# Mutating a minibinder against V/A-type ATPase subunit F

The target is subunit F of a V/A-type H+-transporting ATPase from Clostridia.

Target sequence: MKIYCISDNIDTNVGLRLVGINGKVIHSREEVIAEINRVKDDPEIGILLITRKLAELVPELVDELKLSAGLPLILEIPDRHVDPDQDQEYITNYVQESIGIKL

Starting binder, 78 residues: MSKKEEERKKKRALRRAQRRIALEELQKSLEDIFEKFEKIMKKEKFSKDKIDYFKYLFGGAYKQLMEQIEFQEKLQNQ

Predicted complex (target, then binder):
């Protein structure tokens, strides 16, 4: 089972590839729709990561996938150049307490 | 209960088990990434800013995955 990423930024794509997550850098609503439909038809993809900027181009499809009982699971990831918010430390603490890995 | 209804129940139970196994495999994949990504990205000379971005990205993805697993389990138990 694989993780696939749709991102609007090359830094996001390059970093994810280094850890074995393939993806595509796209920018338009039409491209996002096409990639989401392709991913839905690929039985090897269990998680679709999408940057928030691209998710905002297709809110109806994101909502549909989030309400679906099937795969892929759609997970929204941060855009590359957003201001850090107060929950960054909370998120890293959550992971440490859940699986014991220091971040 | 007819034989056909019993077969439908078995198929639904199999799909739930397959989905659970797939979600656990994906959870383990994200955990493996957490163990190794900083070393890989430091070797590739990523800045602290980029490494912190990916910490936030992976932590958020892991949290969302765990929330989806919990939600799916509640639906199956009701």
């Amino acid at each position: 089972m694989k993780i696939y990423c749709i991102s609007d930024n090359i830094d996001t794509n390059v970093g994810l590839r280094l850890v074995g997550i393939n993806g595509k850098v796209i920018h338009s609503r039409e491209e996002v729709i096409a990639e989401i439909n392709r991913v839905k038809d690929d039985p090897e993809i269990g998680i679709l990561l999408i940057t928030r900027k691209l998710a905002e181009l297709v809110p109806e499809l994101v909502d549909e996938l989030k309400l679906s009982a099937g795969l892929p699971l759609i997970l929204e990831i941060p855009d590359r150049h957003v201001d850090p918010d107060q929950d960054q430390e909370y998120i890293t603490n959550y992971v440490q307490e859940s699986i014991g890995i220091k971040l | 209960m007819s034989k056909k209804e019993e077969e439908r129940k078995k198929k639904r139970a199999l799909r739930r088990a397959q989905r659970r196994i797939a979600l656990e495999e994906l959870q383990k994949s994200l955990e493996d990434i957490f163990e190794k990504f900083e070393k890989i990205m430091k070797k590739e000379k990523f800045s602290k800013d980029k490494i912190d971005y990916f910490k936030y990205l992976f932590g958020g993805a892991y949290k969302q995955l765990m929330e989806q697993i919990e939600f799916q389990e509640k639906l199956q138990n009701q």

The site spans a target helix (D11 to V19), a strand and loop (L73 to R80), and the C-terminal region (D87 to L103). The binder meets it with two helices joined by a loop. All structures and binding effects here are model predictions, so experiments might show otherwise.

Each step mutates the baseline, the best design so far. Residues belong to the binder unless marked as the target's.

## K55->W + A61->R + Q64->Y

Is this variant a predicted downgrade from the baseline?

Result: Yes, a large one. In helix 2, K55 and Q64 originally hydrogen-bond to the backbones of target L103 and E76. Bulkier replacements may disrupt this, but the variant cannot be reliably placed.

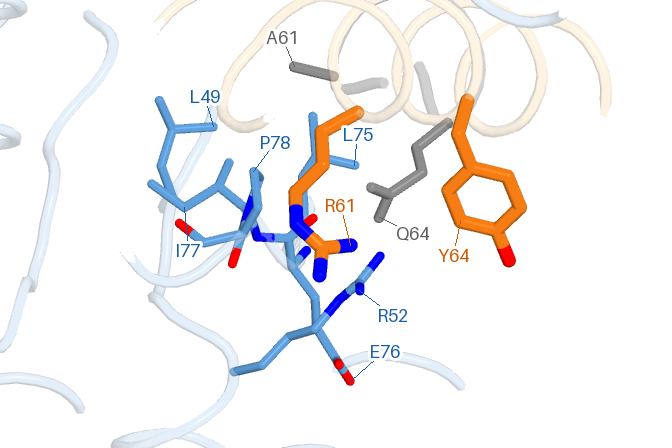
A61->R and Q64->Y overlaid on the earlier pose near target L75 and E76, with old side chains gray, new ones orange and target residues blue. Only one of the repeated predictions is pictured each time, with dashes for its possible hydrogen bonds; the text follows the consensus of the predictions, so the two can differ.

## E31->F + D49->W + L65->Y

Is the predicted binding stronger, weaker or unchanged?

Result: Much weaker, with no dependable pose. Tryptophan cannot replace D49's salt bridge to target R80, and the other aromatics enter positions that had little target contact.

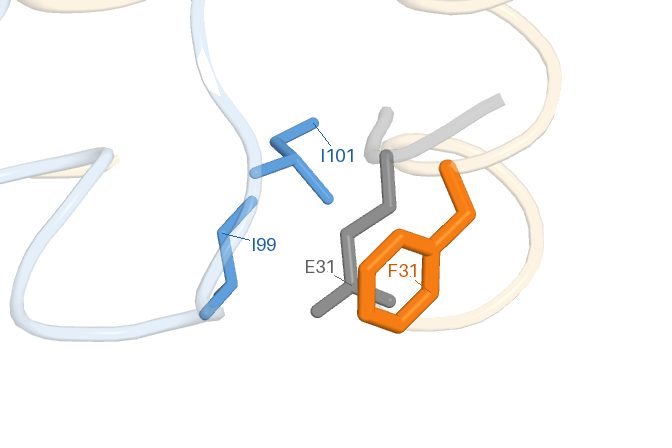
E31->F beside target I99 and I101.

## A22->E + Y56->F + L57->V

Are these mutations modelled as affinity-enhancing, reducing or neutral?

Result: Enhancing, and this becomes the baseline. E22 in helix 1 touches target L71 as well as M1. F56 keeps only target I91, while V57 retains target I77 and P78. The binder shifts: Q68 gains a hydrogen bond to target I74's backbone, and F34 leaves target V95, I101 and L103. No single mutation can be credited.

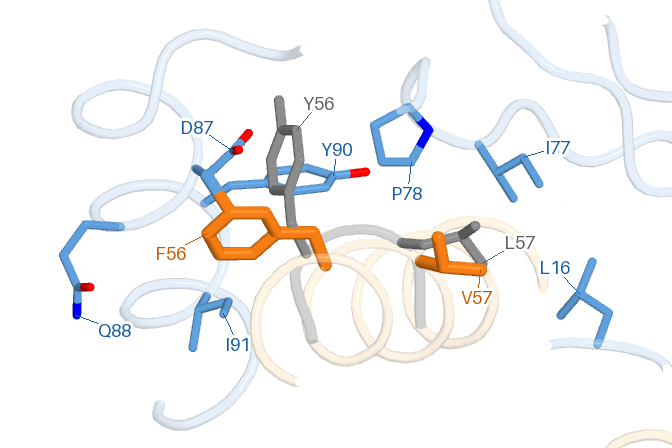
Y56->F and L57->V near target I77, P78 and I91.

## D49->E + V57->I + G59->Y

Should we expect a downgrade?

Result: Yes. E49 preserves the salt bridge to target R80, I57 still meets target I77 and P78, and Y59 only grazes target I99. These contacts do not explain the decline.

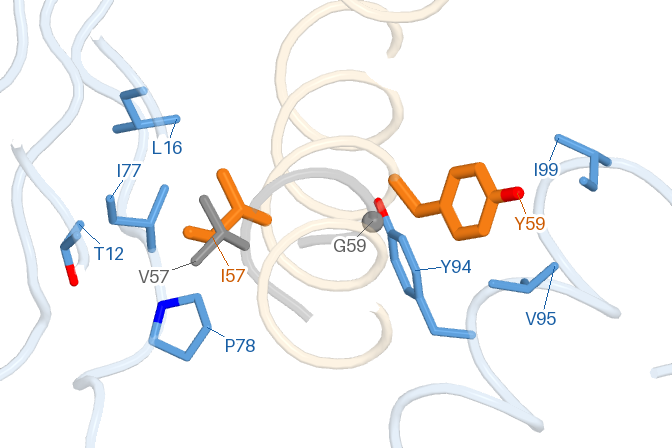
V57->I and G59->Y near target I77, P78 and I99.

## F46->N + Y53->R + Q72->V

Which bin fits the prediction: stronger, weaker or no change?

Result: Far weaker, with no reliable placement. In the baseline, loop residue F46 covers target G15 and L18, while Y53 hydrogen-bonds to target T12 and the P78 backbone. Losing both rings plausibly undermines this end of the interface.

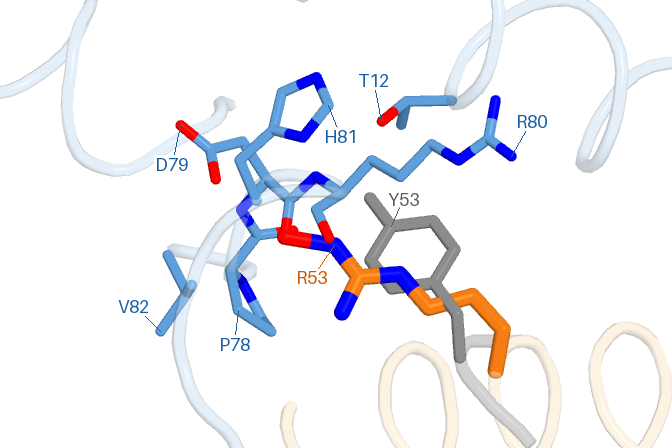
Y53->R beside target T12, P78 and R80.

## R19->S + I33->V + M41->R

Is computed affinity enhanced, reduced or unaffected?

Result: Sharply reduced. S19 loses arginine's hydrogen bond to target A69's backbone, and R41 loses methionine's contact with target G15, though V33 retains target V19 and I21. The pose moves, and K50's salt bridge to target D11 breaks.

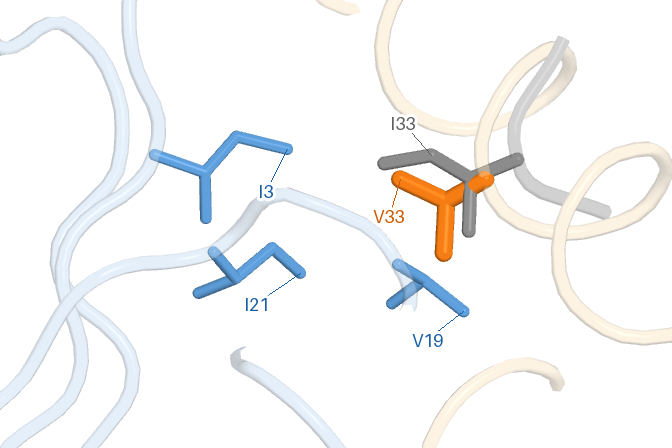
I33->V near target I3, V19 and I21.

## Y53->W + V57->A + Q68->N

Does this step count as a modelled downgrade?

Result: Yes, a large one. W53 trades tyrosine's two hydrogen bonds for one to target D79's backbone. A57 scarcely reaches target I77 and P78, and N68 loses the bond to target I74, suggesting both are too short.

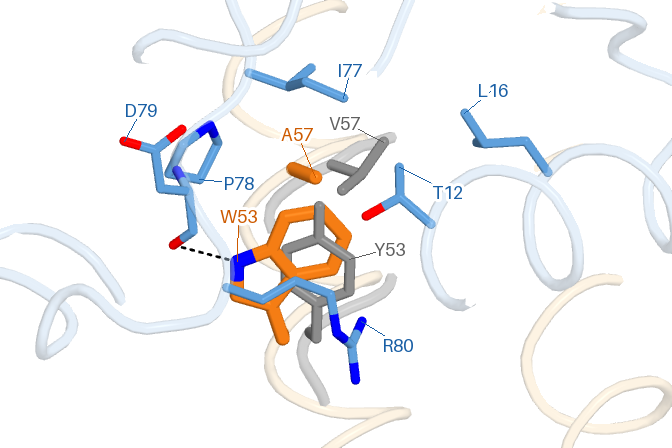
Y53->W and V57->A near target T12, I77 and D79.

## G59->Q + Y62->W + Q64->N

Should we expect a stronger binder, a weaker one or no change?

Result: A much weaker one, whose pose is uncertain. G59 and Y62 have no stable baseline contacts, whereas Q64 bonds to target E76's backbone. The shorter asparagine may not reach it.

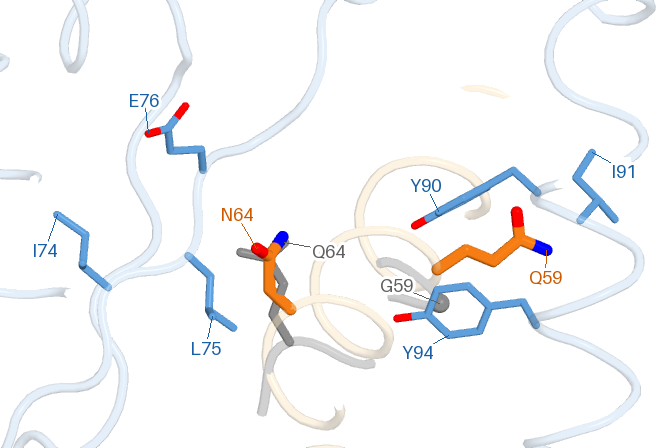
Q64->N and G59->Q near target L75, E76 and Y94.

## Y53->E + F54->R + F56->L

Is the predicted effect affinity-enhancing, reducing or neutral?

Result: Strongly reducing, with no trustworthy pose. Three helix 2 rings disappear, including F54 against target T12, G15 and L16. Burying charge on this largely nonpolar surface is probably costly.

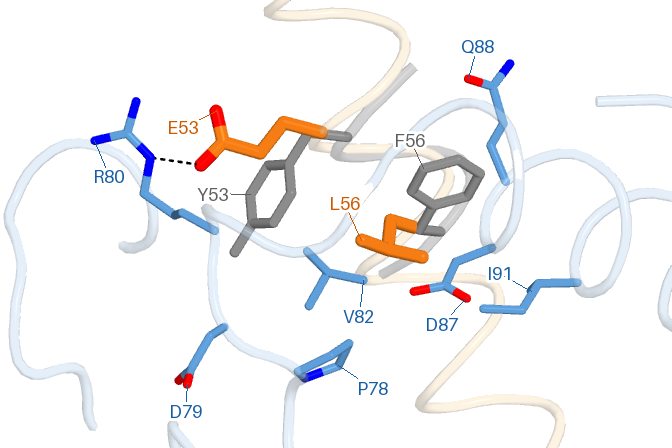
F56->L and Y53->E near target P78, R80 and I91.

## R19->Q + F58->Y + Y62->F

Is a downgrade predicted here?

Result: Yes, a steep one, and placement is unresolved. F58 lies against target L16 and V19, where an added hydroxyl may lack a partner. R19's bond to target A69 is also at risk.

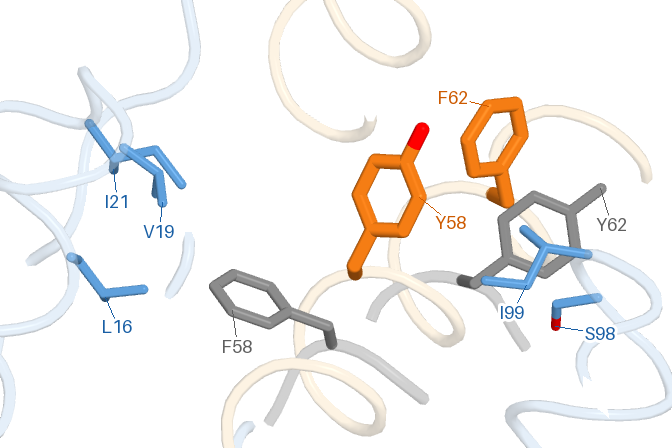
F58->Y and Y62->F near target L16, V19 and I99.

## E25->P + E44->R + F71->Y

Does modelled binding sort as stronger, weaker or unchanged?

Result: Essentially unchanged, so the baseline stays. P25 replaces a marginal contact, and R44 touches target L18 as glutamate did. Y71 loses target L67, perhaps offset by R19's new bond to target S68's backbone.

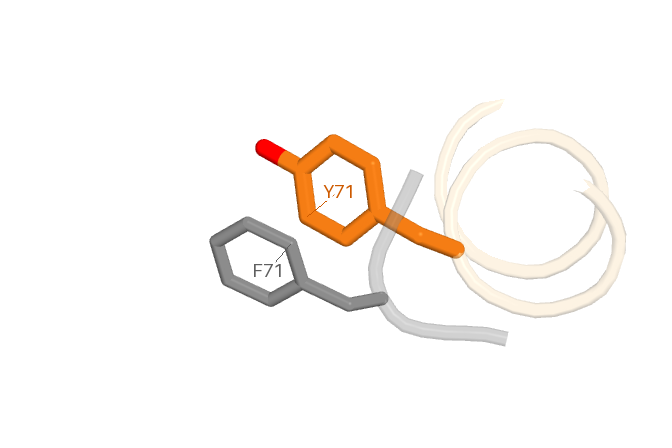
F71->Y with the old binder overlaid on the new pose and no target residue near enough to draw.

## K50->G + D52->K + Y53->F

Is affinity expected to rise, fall or hold?

Result: To fall sharply, with no credible pose. Glycine cannot form K50's salt bridge to target D11 and may loosen helix 2. Phenylalanine lacks Y53's hydrogen-bonding hydroxyl.

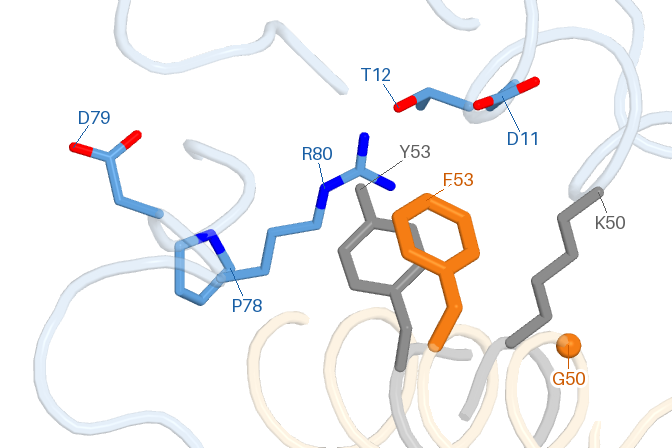
Y53->F and K50->G near target D11, T12 and P78.

## F46->L + D49->W + K55->W

Do the predictions make this a downgrade?

Result: Yes, a large one. The binder shifts, and W55 gains target V95, I101 and L103. However, L46 loses target G15 and L18, and W49 meets target R80 without a salt bridge. These losses may outweigh the new packing.

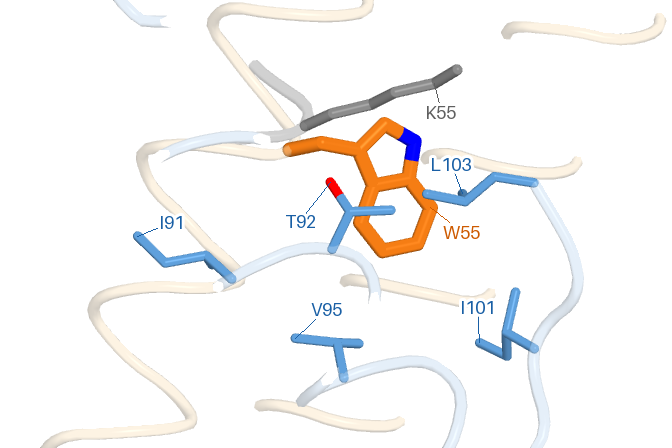
K55->W near target V95, I101 and L103.

## Y53->F + K63->V + L65->I

Is computed binding stronger, weaker or the same?

Result: Much weaker. In a shifted pose, F53 still touches target T12 and P78 but loses both hydrogen bonds, a plausible cost. V63 exchanges target E97 for I91 and Y94, while I65 keeps target I47.

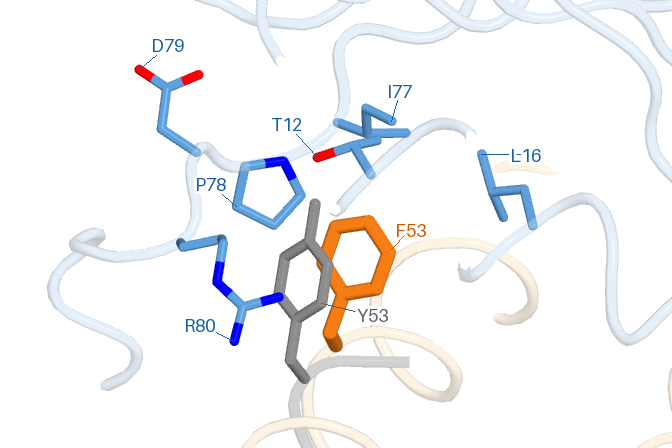
Y53->F beside target T12, L16 and P78.

## F37->M + E44->L + L65->M

Does this step enhance, reduce or preserve predicted affinity?

Result: It reduces it. M37 engages target V19 more fully, L44 keeps target L18, and M65 moves from target I47 to L75. Elsewhere, D49's salt bridge disappears, which may contribute.

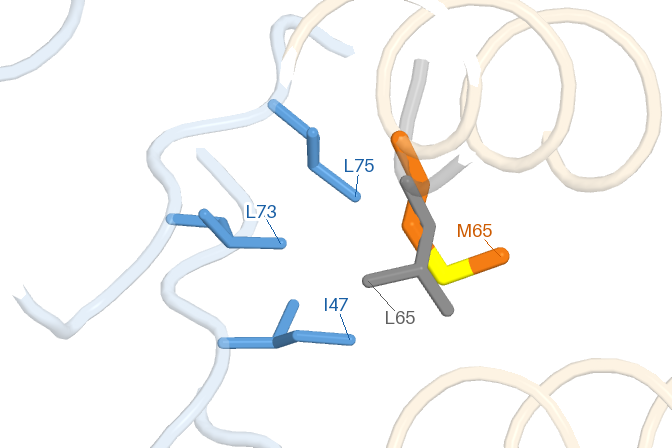
L65->M near target I47, L73 and L75.

## D52->S + Q64->F + Q68->W

Should this be considered a predicted downgrade?

Result: Yes, a severe one. S52 stays off the target. The binder repositions, with F64 reaching target Y94 and V95 and W68 reaching target L71. Both glutamine bonds to the target strand vanish, and extra hydrophobic contact apparently fails to compensate.

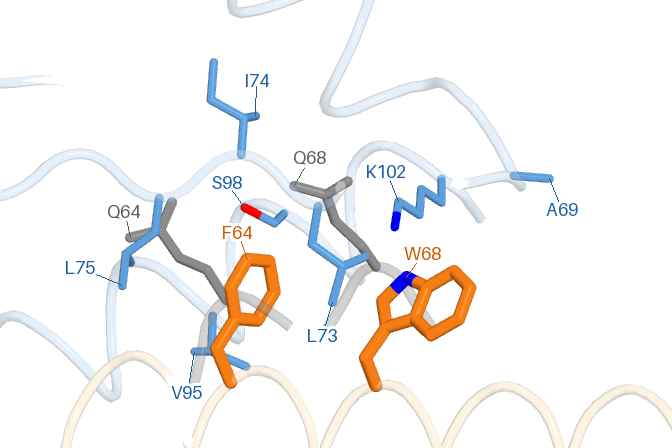
Q64->F and Q68->W near target L73, L75 and V95.

## S29->W + Y53->Q + G59->Y

Stronger, weaker or no change: which is predicted?

Result: Far weaker, without a settled pose. Glutamine is polar but lacks Y53's flat ring against target P78 to R80. The large residues at 29 and 59 may also crowd the interface.

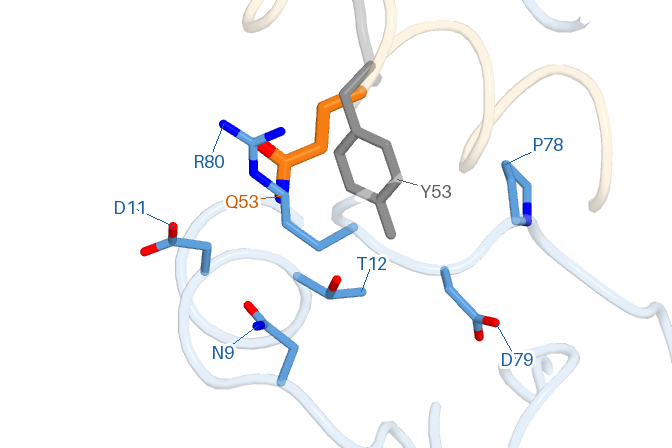
Y53->Q overlaid on the earlier pose near target T12, P78 and R80.

## F34->I + F46->Y + G60->T

Is the modelled effect affinity-enhancing, reducing or neutral?

Result: Enhancing, and this becomes the baseline. I34 contacts target I99 and I101, where F34 had no steady hold. Y46 retains target G15 and L18, and T60 adds target P78. Better packing is a likely explanation, though no mutation is tested alone.

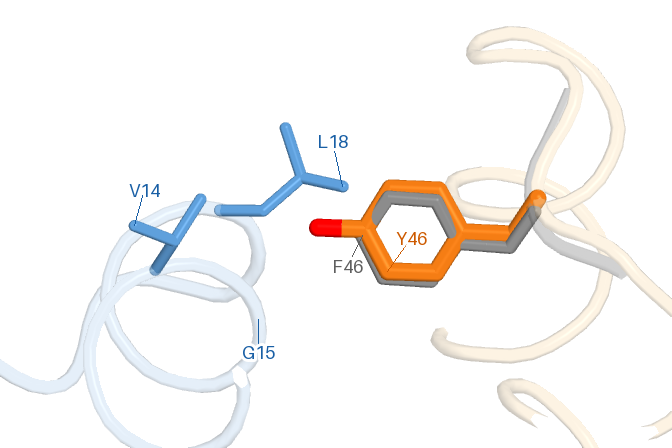
F46->Y beside target V14, G15 and L18.

## A22->E + F34->I + F46->Y + Y56->F + L57->V + G60->T

The best design carries these six mutations. It is predicted to bind far better than the start, with a confidently modelled interface.

Final sequence: MSKKEEERKKKRALRRAQRRIELEELQKSLEDIIEKFEKIMKKEKYSKDKIDYFKFVFGTAYKQLMEQIEFQEKLQNQ

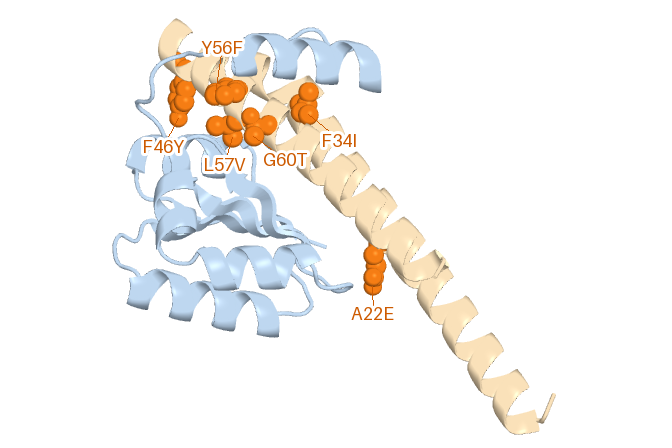
The final complex, with the target pale blue, the binder pale orange and mutated side chains as orange spheres.

## What does this target want from a binder?

Because mutations come in groups, these preferences are inferences. The predictions favor tyrosine at 53, both packing and hydrogen-bonding at target T12 and P78; every variant replacing it fares far worse. They also favor glutamines at 64 and 68 for the target strand's backbone, R19 for target A69's backbone, an acid at 49 facing target R80, and lysine at 50 facing target D11.

Around these polar anchors, the predictions favor aromatics at 46, 54 and 58 against the target helix, with F56 on target I91. Compact branched residues suit 34, against target I99 and I101, and 57 and 60, beside target P78.

They disfavor charges at 41, 53 or 54, shortened glutamines, alanine at 57, larger residues at 59, and trading hydrogen bonds or salt bridges for aromatic bulk.